# Antibody mutations against a Segetibacter DUF4440 domain-containing protein

The target was a DUF4440 domain-containing protein from Segetibacter.

Target sequence: MRDKILIMLLMVSSISVNAQTFSVEERKVNEVIIKMFDGIAELDFSKISKNATKDMIVLESGAIWNLDSLTARLAPLKKTDFKRTNKLDFIKTEVKANTAWVYYNNTAEMLINGKPRNANWLESAVLVKEGNDWKIKLLHSTTVKPNK

Starting antibody Fv, numbered sequentially along each chain: VH: DVQLQESGPSLVKPSQTLSLTCSVTGDSTTSNAVSWIRKFPGNRLEYMGYVISSGNAYYNPSLKSRISITRDTSKNQYYLDLNSVTTEDTATYYCANGDEVYWGQGTLVTVSA VL: DIVLTQSPATLSVTPGNSVSLSCRASQSILVLLHWYQQKSHESPRLLIKFGSTLQSGIPSRFSGSGSGTDFTLSINSVETEDFGMYFCQQSDLKIDTFGGGTKLEIK

This is the structural model for those sequences.
């Protein structure tokens, strides 16, 4: 598996636009998703784990990952020519008591072993509130084929 | 499978530069990094740094600016340079692939007057 | 800086008995902890990756457990070929660090 992006972190302009359409609590939920993908792009495992429940599950490409297996899959990338930036386009966030669910478009620009790659996903997440902090409990990605 | 082999001098004088070569053979061109690790007398291991395929290198802060790790992709060779050595740099030096599954046999370098 | 503390420094065991070696990280490193064996005059040999993943060619009497700060390498029914040094290594930061090692020796 090869993932690499040359481009530095892009600004969070999509977050500013989405803030106009989301409540304060919904923005807190969206921010957790943003921080999760920032952690992935930076290979910052404390940032990843801080935004996840201990029992978080990720469904991706027909596989089931937990936090440990996600970490084990991402860690080898630190010794590769890996770059990744994500642009998140939040479609809907719903909050009910201490549970939230959200779906969004996720576009990644990556450099994988020196080769540019672009990827598009339609993703959903379920979050729970632990104390005062929202944390991702379930993340599900589906691949979006580019338009012809 | 990957094979790694360290080469270079076994004796270096204090204040000089220690220079080692790691030659990599086998079906390892998918490996994106080579690491340098040393073992001191007394069995302490120190991770010195690594270089990735783009040529970017990452170093142990304890070695400050006296370490350089480079590569020559045309020769599939990786180089360790350690400047201004002292007797405390006496160690067995290893190169390893990026996931540290494959290691060279190691080369003992003695720093002595 | 992540400090790995291995204990005990030396462990004497009669072949056939089981042992456990401890590695404690100064902060959580999730499962980014790996175990190596090094026998005299040999290069280090990777035994376990990511806390518990047994590497190809390593006997099943070796196992790893733990996540976060506390990690254990277990050897069930030690064999004479198992004597030597054991090191843990973290890979959470850009530059890895090693523990001080545990010497496994015959009693």
């Amino acid at each position: 598996m090869r993932d690499k992006i040359l481009i530095m972190l892009l600004m969070v302009s999509s977050i500013s636009v989405n803030a106009q359409t989301f409540s304060v609590e919904e923005r807190k939920v969206n921010e957790v998703i943003i921080k999760m993908f920032d952690g992935i792009a930076e290979l910052d495992f404390s940032k990843i784990s801080k935004n996840a429940t201990k029992d978080m599950i990720v469904l991706e490409s027909g596989a089931i990952w937990n936090l440990d297996s996600l970490t084990a899959r991402l860690a080898p990338l630190k010794k590769t020519d890996f770059k990744r930036t994500n642009k998140l386009d939040f479609i809907k966030t719903e909050v009910k008591a201490n549970t939230a669910w959200v779906y969004y478009n996720n576009t990644a620009e990556m450099l994988i072993n020196g080769k540019p790659r672009n990827a598009n996903w339609l993703e959903s997440a379920v979050l729970v509130k632990e104390g005062n902090d929202w944390k991702i409990k379930l993340l599900h990605s589906t691949t979006v084929k580019p338009n012809k | 499978d990957v094979q790694l082999q360290e080469s270079g001098p076994s004796l270096v004088k204090p204040s000089q530069t220690l220079s080692l070569t790691c030659s990599v053979t086998g079906d390892s061109t998918t490996s994106n990094a080579v690491s340098w690790i040393r073992k001191f007398p007394g069995n302490r291991l120190e991770y010195m740094g690594y270089v990735i395929s783009s040529g970017n290198a990452y170093y142990n802060p304890s070695l400050k600016s006296r370490i350089s790790i480079t590569r020559d992709t045309s020769k599939n060779q990786y180089y360790l340079d350690l400047n201004s050595v002292t007797t405390e740099d006496t160690a067995t030096y290893y190169c390893a692939n990026g996931d540290e599954v494959y290691w060279g046999q190691g080369t003992l370098v003695t720093v002595s007057a | 800086d992540i400090v790995l503390t291995q204990s005990p420094a030396t462990l004497s065991v009669t072949p056939g008995n089981s042992v456990s070696l401890s590695c404690r990280a100064s902060q959580s490193i999730l499962v980014l902890l790996h175990w190596y064996q090094q026998k005299s005059h040999e290069s280090p040999r990777l035994l376990i990756k990511f806390g518990s993943t047994l590497q190809s060619g390593i006997p099943s009497r070796f196992s790893g457990s733990g996540s976060g700060t506390d990690f254990t390498l277990s050897i069930n029914s030690v064999e004479t070929e198992d004597f030597g040094m054991y090191f843990c290594q973290q890979s959470d930061l850009k530059i890895d660090t090693f523990g001080g090692g545990t010497k496994l020796e015959i009693k």

All structures and binding changes described here were predicted by computation, and none was confirmed by measurement.

## 1. Heavy S53A / light V31A

The heavy S53A / light V31A variant was predicted to engage the target more strongly than the starting design did. In CDR-H2, heavy A53 gave up the serine's hydrogen bond to target D81 and only grazed D81 and N113. In CDR-L1, light A31 stayed against target D68 but no longer reached T71.

Light L30 gained target L67, while light L32 lost target T71 and light D96 lost its salt bridge to target K79. These contacts did not explain the improvement, and neither mutation could be credited alone. The pair became the working design.

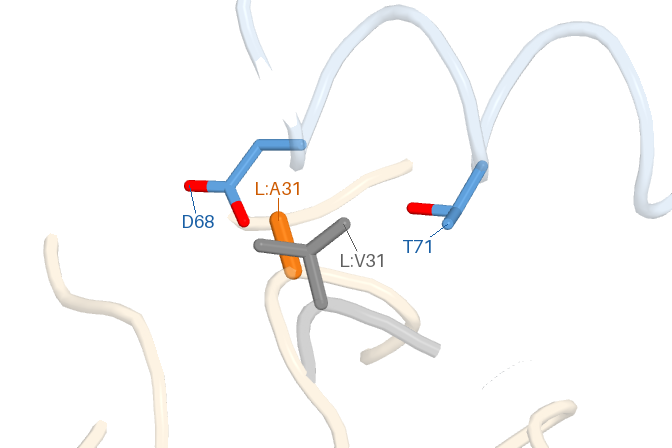
Light V31A beside target D68 and T71, with the old side chain gray, the new one orange and target residues blue, as in all close-ups. In every panel, a dashed line is a polar contact in that particular model; the discussion ignores those that don't recur across predictions.

## 2. Light L30F

Under light L30F, the modelled interface became stronger. The CDR-L1 leucine had rested on target L67 and T71, whereas phenylalanine lay against F45, S49, D68 and T71. Nearby, light L32 picked up target T71, A72 and A75. The broad ring probably covered this helical surface better and helped seat the loop. The mutation was carried forward.

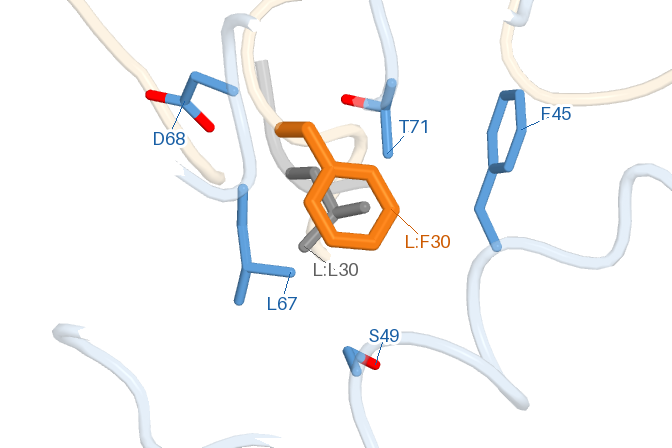
Light L30F with target F45, S49, L67, D68 and T71.

## 3. Heavy A33W

Heavy A33W against the working design gave a large predicted advantage to the working design. Both alanine and tryptophan at this CDR-H1 position touched target K79, so the added bulk reached no new partner. A new salt bridge from light D92 to target K78 did not compensate. The indole may have crowded the space around K79, and alanine was retained.

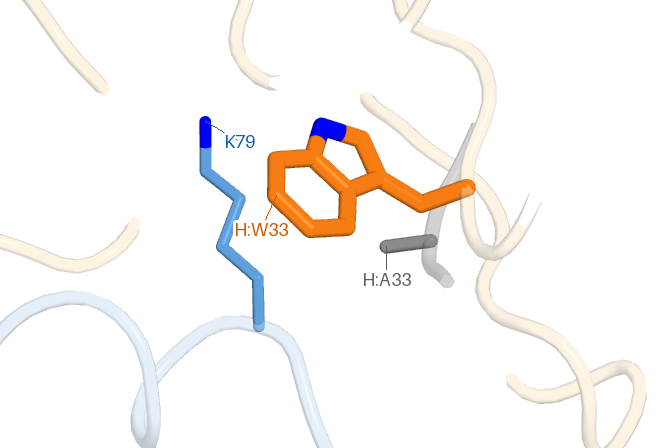
Heavy A33W with target K79.

## 4. Heavy S54F

The heavy S54F variant was predicted to bind less strongly than the working design. This CDR-H2 serine had hydrogen-bonded to target D81 through both side chain and backbone. Phenylalanine replaced those bonds with packing against target D81, N113 and G114. A ring was probably poor compensation for leaving a carboxylate without its polar partner, and serine stayed.

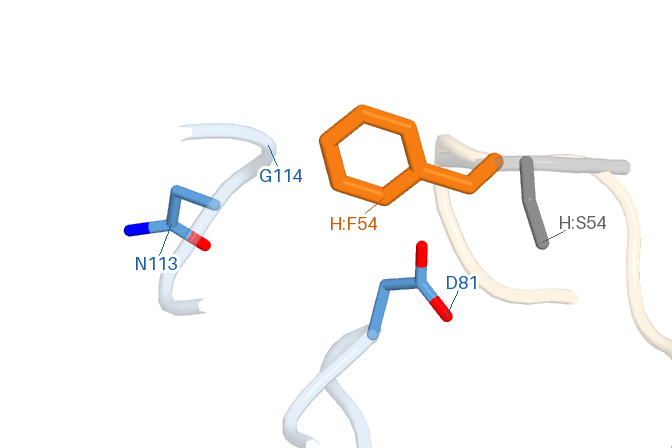
Heavy S54F with target D81, N113 and G114.

## 5. Heavy G98F / light D96W

With heavy G98F / light D96W, the computed interface became much weaker. Heavy G98 in CDR-H3 had only brushed target K79, while phenylalanine pressed against P76 and K79. In CDR-L3, light W96 traded the aspartate's salt bridge to target K79 for packing.

Heavy S35 gained a hydrogen bond to that lysine, and light F30 lost target D68. Crowding the lysine with rings while removing a nearby negative charge was a plausible cause, though the effects could not be separated. Both mutations were dropped.

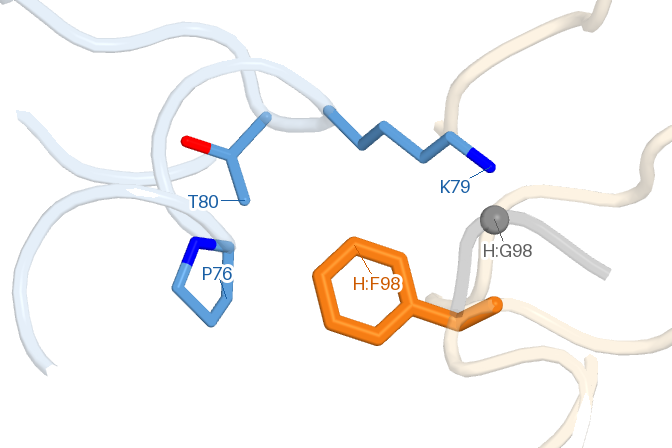
Heavy G98F with target P76, K79 and T80.

## 6. Heavy I52T / heavy S54L

Heavy I52T / heavy S54L and the working design were roughly tied in predicted binding. In CDR-H2, heavy I52 had spanned target K79, T80 and D81, while threonine touched only D81 and hydrogen-bonded to it. Heavy L54 lost the serine's side-chain bond but kept the backbone bond, and lay against target D81 and N113.

Heavy N56 also gained a hydrogen bond to target D81. The aspartate thus still had polar partners, which may explain why a hydrophobic residue at heavy 54 was tolerated here. The pair was not adopted.

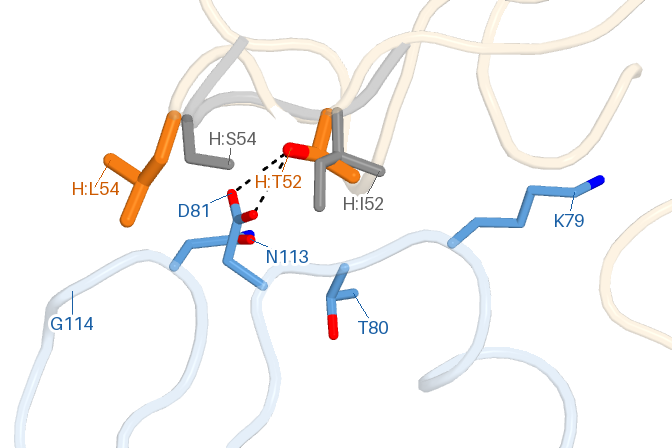
Heavy I52T / heavy S54L with target K79, T80, D81, N113 and G114.

## 7. Heavy G98R / heavy E100Q

The heavy G98R / heavy E100Q variant was expected to hold the target less strongly than the working design. Heavy R98 lay against target K79, which glycine had hardly reached. Heavy Q100 lost the glutamate's salt bridge to that lysine, and light F30 lost target D68. Together the mutations made CDR-H3 more positive beside a positive residue, which probably disfavored binding. Neither was kept.

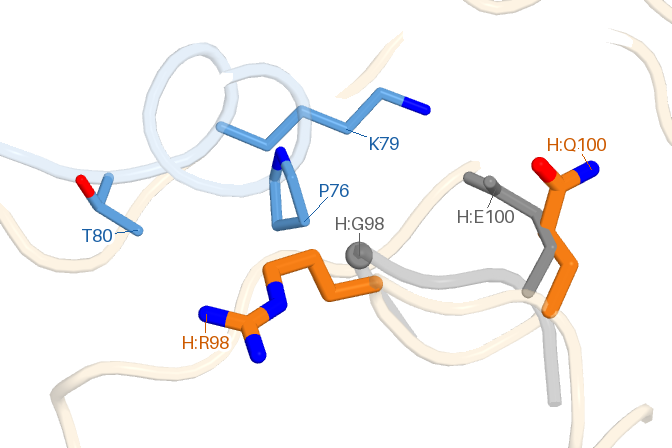
Heavy G98R / heavy E100Q with target P76, K79 and T80.

## 8. Light F30I

Under light F30I, the predicted interface became weaker. Isoleucine kept the ring's contacts with target F45, S49, D68 and T71 and added L67, while the backbones of light S91 and L93 gained hydrogen bonds to target K78.

However, light L32 lost target A72 and A75, and light D96 lost its salt bridge to target K79. As with the original leucine, an aliphatic side chain seemed to seat the neighboring light L32 less well. Phenylalanine remained.

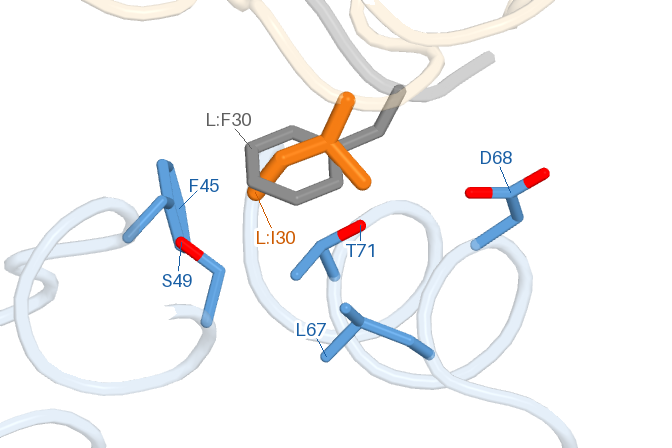
Light F30I with target F45, S49, L67, D68 and T71.

## 9. Heavy Y50F

Comparing heavy Y50F with the working design gave a near tie in computed binding. Removing the hydroxyl from this CDR-H2 residue removed a hydrogen bond to the backbone of target K78, but the ring still lay against K79. This suggested that the hydroxyl contributed little. The working design kept tyrosine.

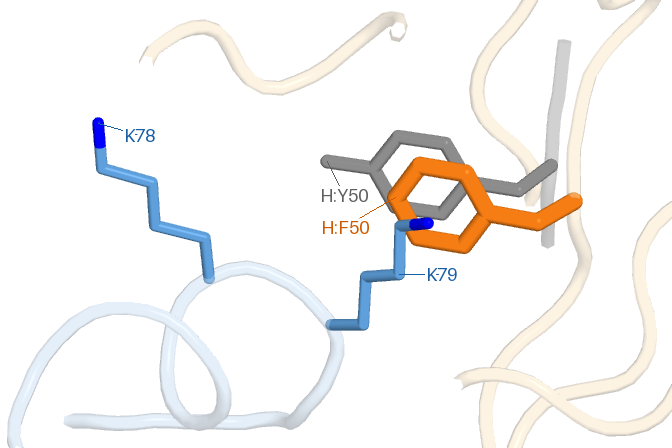
Heavy Y50F with target K78 and K79.

## 10. Light F30I / light F50W

The light F30I / light F50W variant was predicted to bind far less strongly than the working design. Light I30 touched target F45, S49 and L67 but lacked the ring's contacts with D68 and T71. In CDR-L2, light W50 met only target A72, as phenylalanine had.

Again light L32 lost target A72 and A75, and light D96 lost its salt bridge to target K79. Since light F30I alone had cost less, the tryptophan probably added a penalty, perhaps by displacing CDR-L1. The pair was discarded.

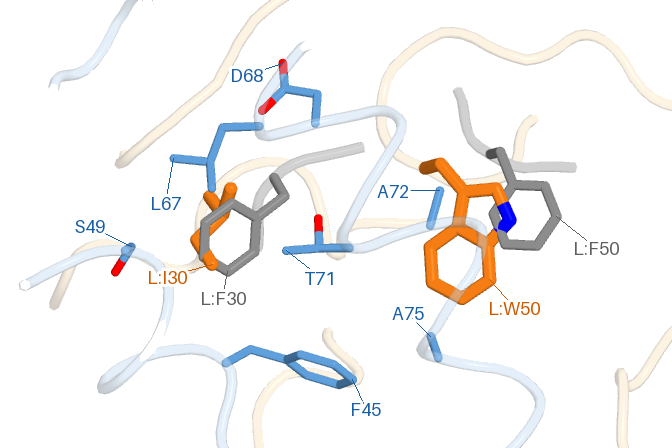
Light F30I / light F50W with target F45, S49, L67, D68, T71, A72 and A75.

## 11. Heavy Y50S / light D96L

With heavy Y50S / light D96L, the modelled interface became much weaker. Heavy S50 lost the tyrosine's packing against target K79 and its bond to the K78 backbone. Light L96 could not form the aspartate's salt bridge to target K79.

Heavy Y47 also lost its hydrogen bond to that lysine and light F30 lost target D68, although light K94 gained contact with target K78. Stripping both aromatic and polar partners from K79 probably undid its pocket. Neither mutation was retained.

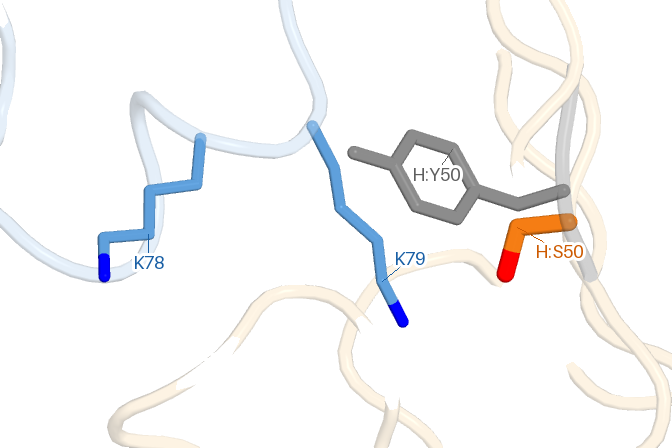
Heavy Y50S with target K78 and K79.

## 12. Heavy S54I / heavy E100Y

Between heavy S54I / heavy E100Y and the working design, the prediction strongly favored the working design. Heavy I54 touched target D81 without the serine's hydrogen bonds. Heavy Y100 offered target K79 a neutral hydrogen bond in place of a salt bridge, and light F30 lost target D68. Weakening the polar pairing at both charged residues probably mattered, though each mutation's share was unknown. Both were dropped.

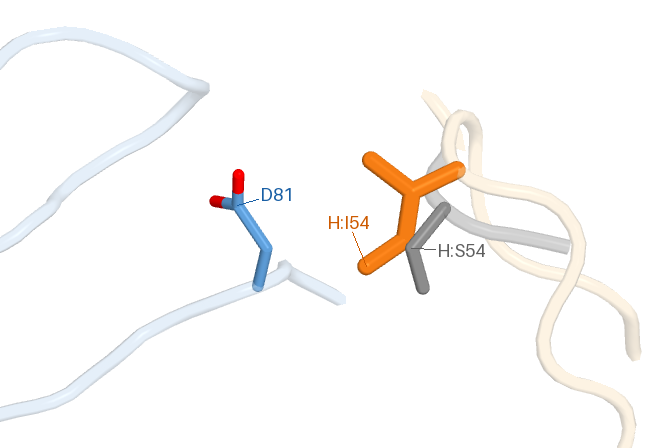
Heavy S54I with target D81.

## 13. Light S91W / light D92K

The light S91W / light D92K variant was predicted to engage the target more strongly than the working design did. In CDR-L3, light S91 had only skimmed target A75 and K78. Tryptophan lay against A75, K78 and K79, and its backbone hydrogen-bonded to K78. Light K92 lost the aspartate's backbone bond to target K78 and made only glancing contact with F45 and S46.

Heavy S35 gained a hydrogen bond to target K79, heavy Y50 gained packing against target K78, and the backbone of light L93 bonded to K78. Light D96 lost its salt bridge to target K79. The indole plausibly filled space along the lysines' hydrocarbon stems, but neither mutation was tested alone. Both entered the working design.

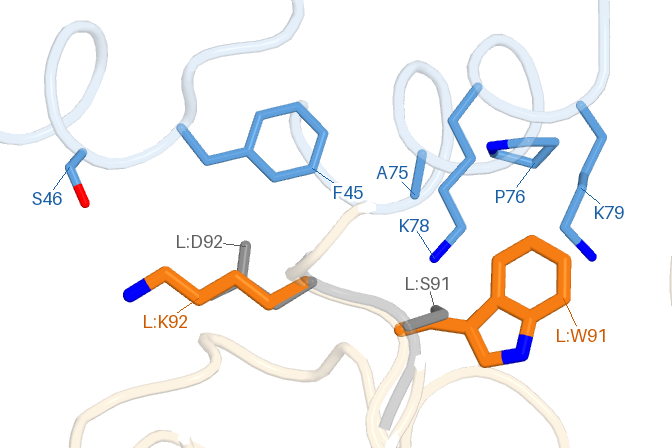
Light S91W / light D92K with target F45, S46, A75, P76, K78 and K79.

## 14. Light L93Q

Under light L93Q, the computed interface became neither clearly stronger nor weaker. Both residues hydrogen-bonded to target K78 through the CDR-L3 backbone, which probably made the side chain unimportant. A new backbone bond from heavy T30 to target N113 brought no evident benefit, and leucine stayed.

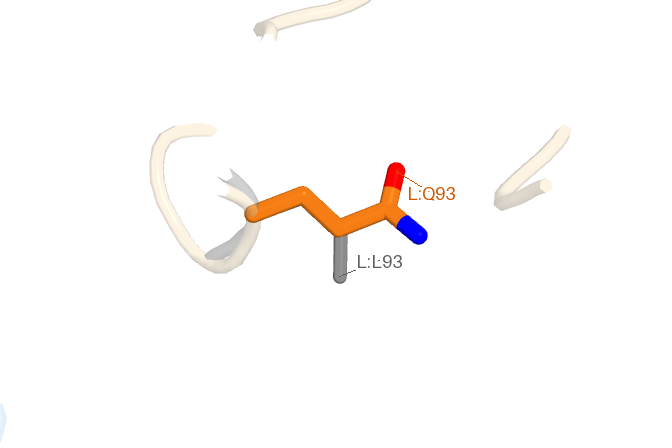
Light L93Q, with no target residue close enough to be drawn.

## 15. Heavy E100R / light D96G

Heavy E100R / light D96G against the working design gave the predicted advantage to the working design. Heavy R100 put a positive charge beside target K79, where glutamate had formed a salt bridge. Light G96 lost the aspartate's salt bridge, by then made with target K78.

Heavy S35 and Y47 lost their bonds to target K79, and heavy Y50 lost its packing against K78. Light K94 gained contacts with both target lysines, but these apparently could not offset the repulsion and missing acids. The pair was not kept.

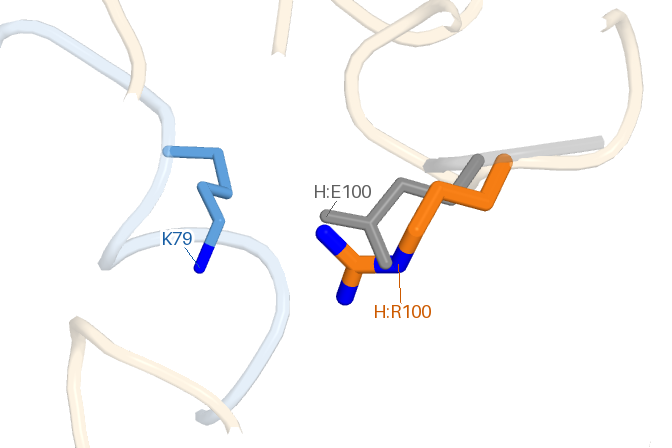
Heavy E100R with target K79.

## 16. Heavy G98Y / light F50P

The heavy G98Y / light F50P variant was expected to bind less strongly than the working design. Heavy Y98 made the same backbone bond to target K79 that glycine now made. Light P50 kept target A72 but lost P76.

Light F30 and A31 lost, respectively, packing and a backbone bond to target D68, while light D96 regained its salt bridge to target K79. Either tyrosine's bulk or proline's rigid backbone could have disturbed the fit. Both were set aside.

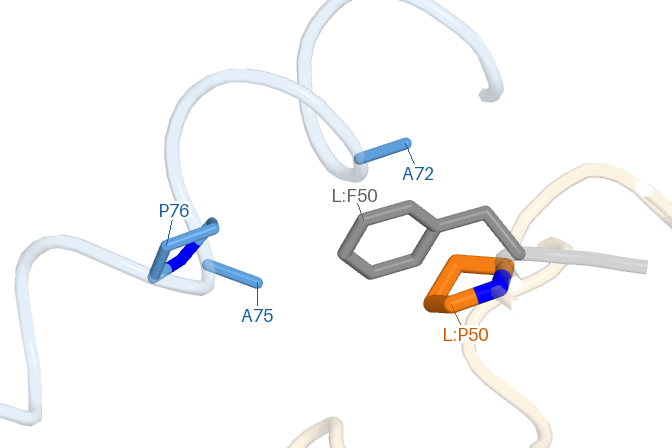
Light F50P with target A72, A75 and P76.

## 17. Light F50L

With light F50L, the modelled interface stayed about as strong. Leucine kept target A72 and lost P76. Light A31 lost its backbone bond to target D68 and light W91 lost target A75, while light D96 regained its salt bridge to target K79. The ring therefore seemed dispensable, and losing P76 was unlikely to explain trial 16 alone. Phenylalanine was retained.

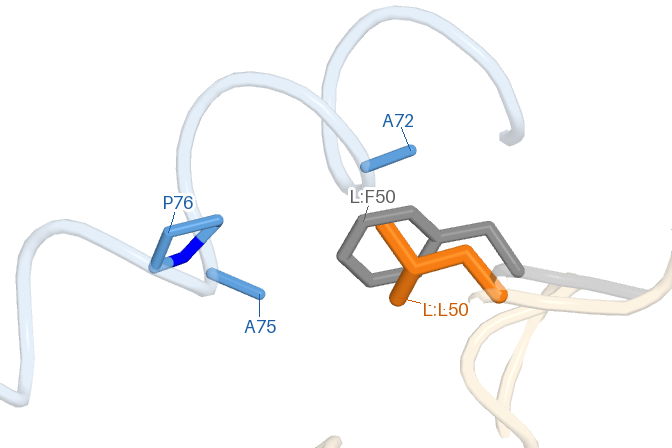
Light F50L with target A72, A75 and P76.

## The final design and what this target favored

The best design came from trial 13 and carried heavy S53A / light L30F / light V31A / light S91W / light D92K. It was predicted to bind far more strongly than the starting design, with a confidently modelled interface.

Final sequence: VH: DVQLQESGPSLVKPSQTLSLTCSVTGDSTTSNAVSWIRKFPGNRLEYMGYVIASGNAYYNPSLKSRISITRDTSKNQYYLDLNSVTTEDTATYYCANGDEVYWGQGTLVTVSA VL: DIVLTQSPATLSVTPGNSVSLSCRASQSIFALLHWYQQKSHESPRLLIKFGSTLQSGIPSRFSGSGSGTDFTLSINSVETEDFGMYFCQQWKLKIDTFGGGTKLEIK

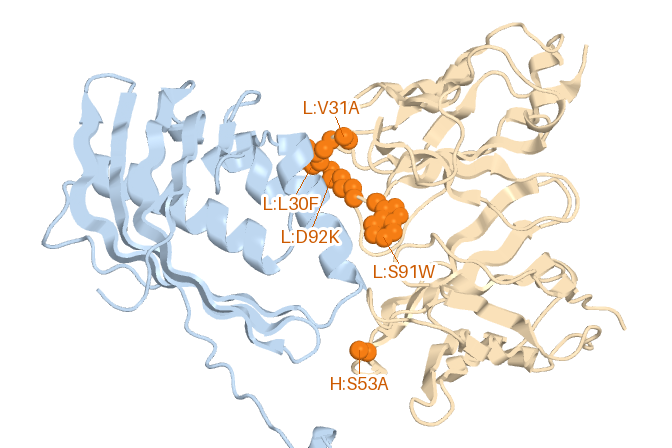
The final complex, with the target pale blue, the binder pale orange and side chains that differ from the start as orange spheres.

Around target K78 and K79, the predictions favored aromatic walls with acidic and polar partners. Heavy 50 accepted tyrosine or phenylalanine, and light W91 helped as part of a pair with light K92. Heavy E100 and light D96 supplied salt bridges, supported by hydrogen bonds from heavy S35 and Y47. Small residues suited heavy 33 and apparently heavy 98, although the latter was never changed alone.

On the target's helical surface around F45, T71 and A72, the predictions favored phenylalanine at light 30, beside light A31 and L32, with phenylalanine or leucine at light 50. At target D81 they favored hydrogen bonds from CDR-H2, supplied by heavy S54 or its neighbors.

The changes to avoid, by these predictions, were bulk at heavy 33, leucine or isoleucine at light 30, and probably tryptophan at light 50. Combinations that removed the binder's acids near target K78 and K79 or put arginine in CDR-H3 also fared poorly, as did hydrophobic replacements that left target D81 short of hydrogen bonds.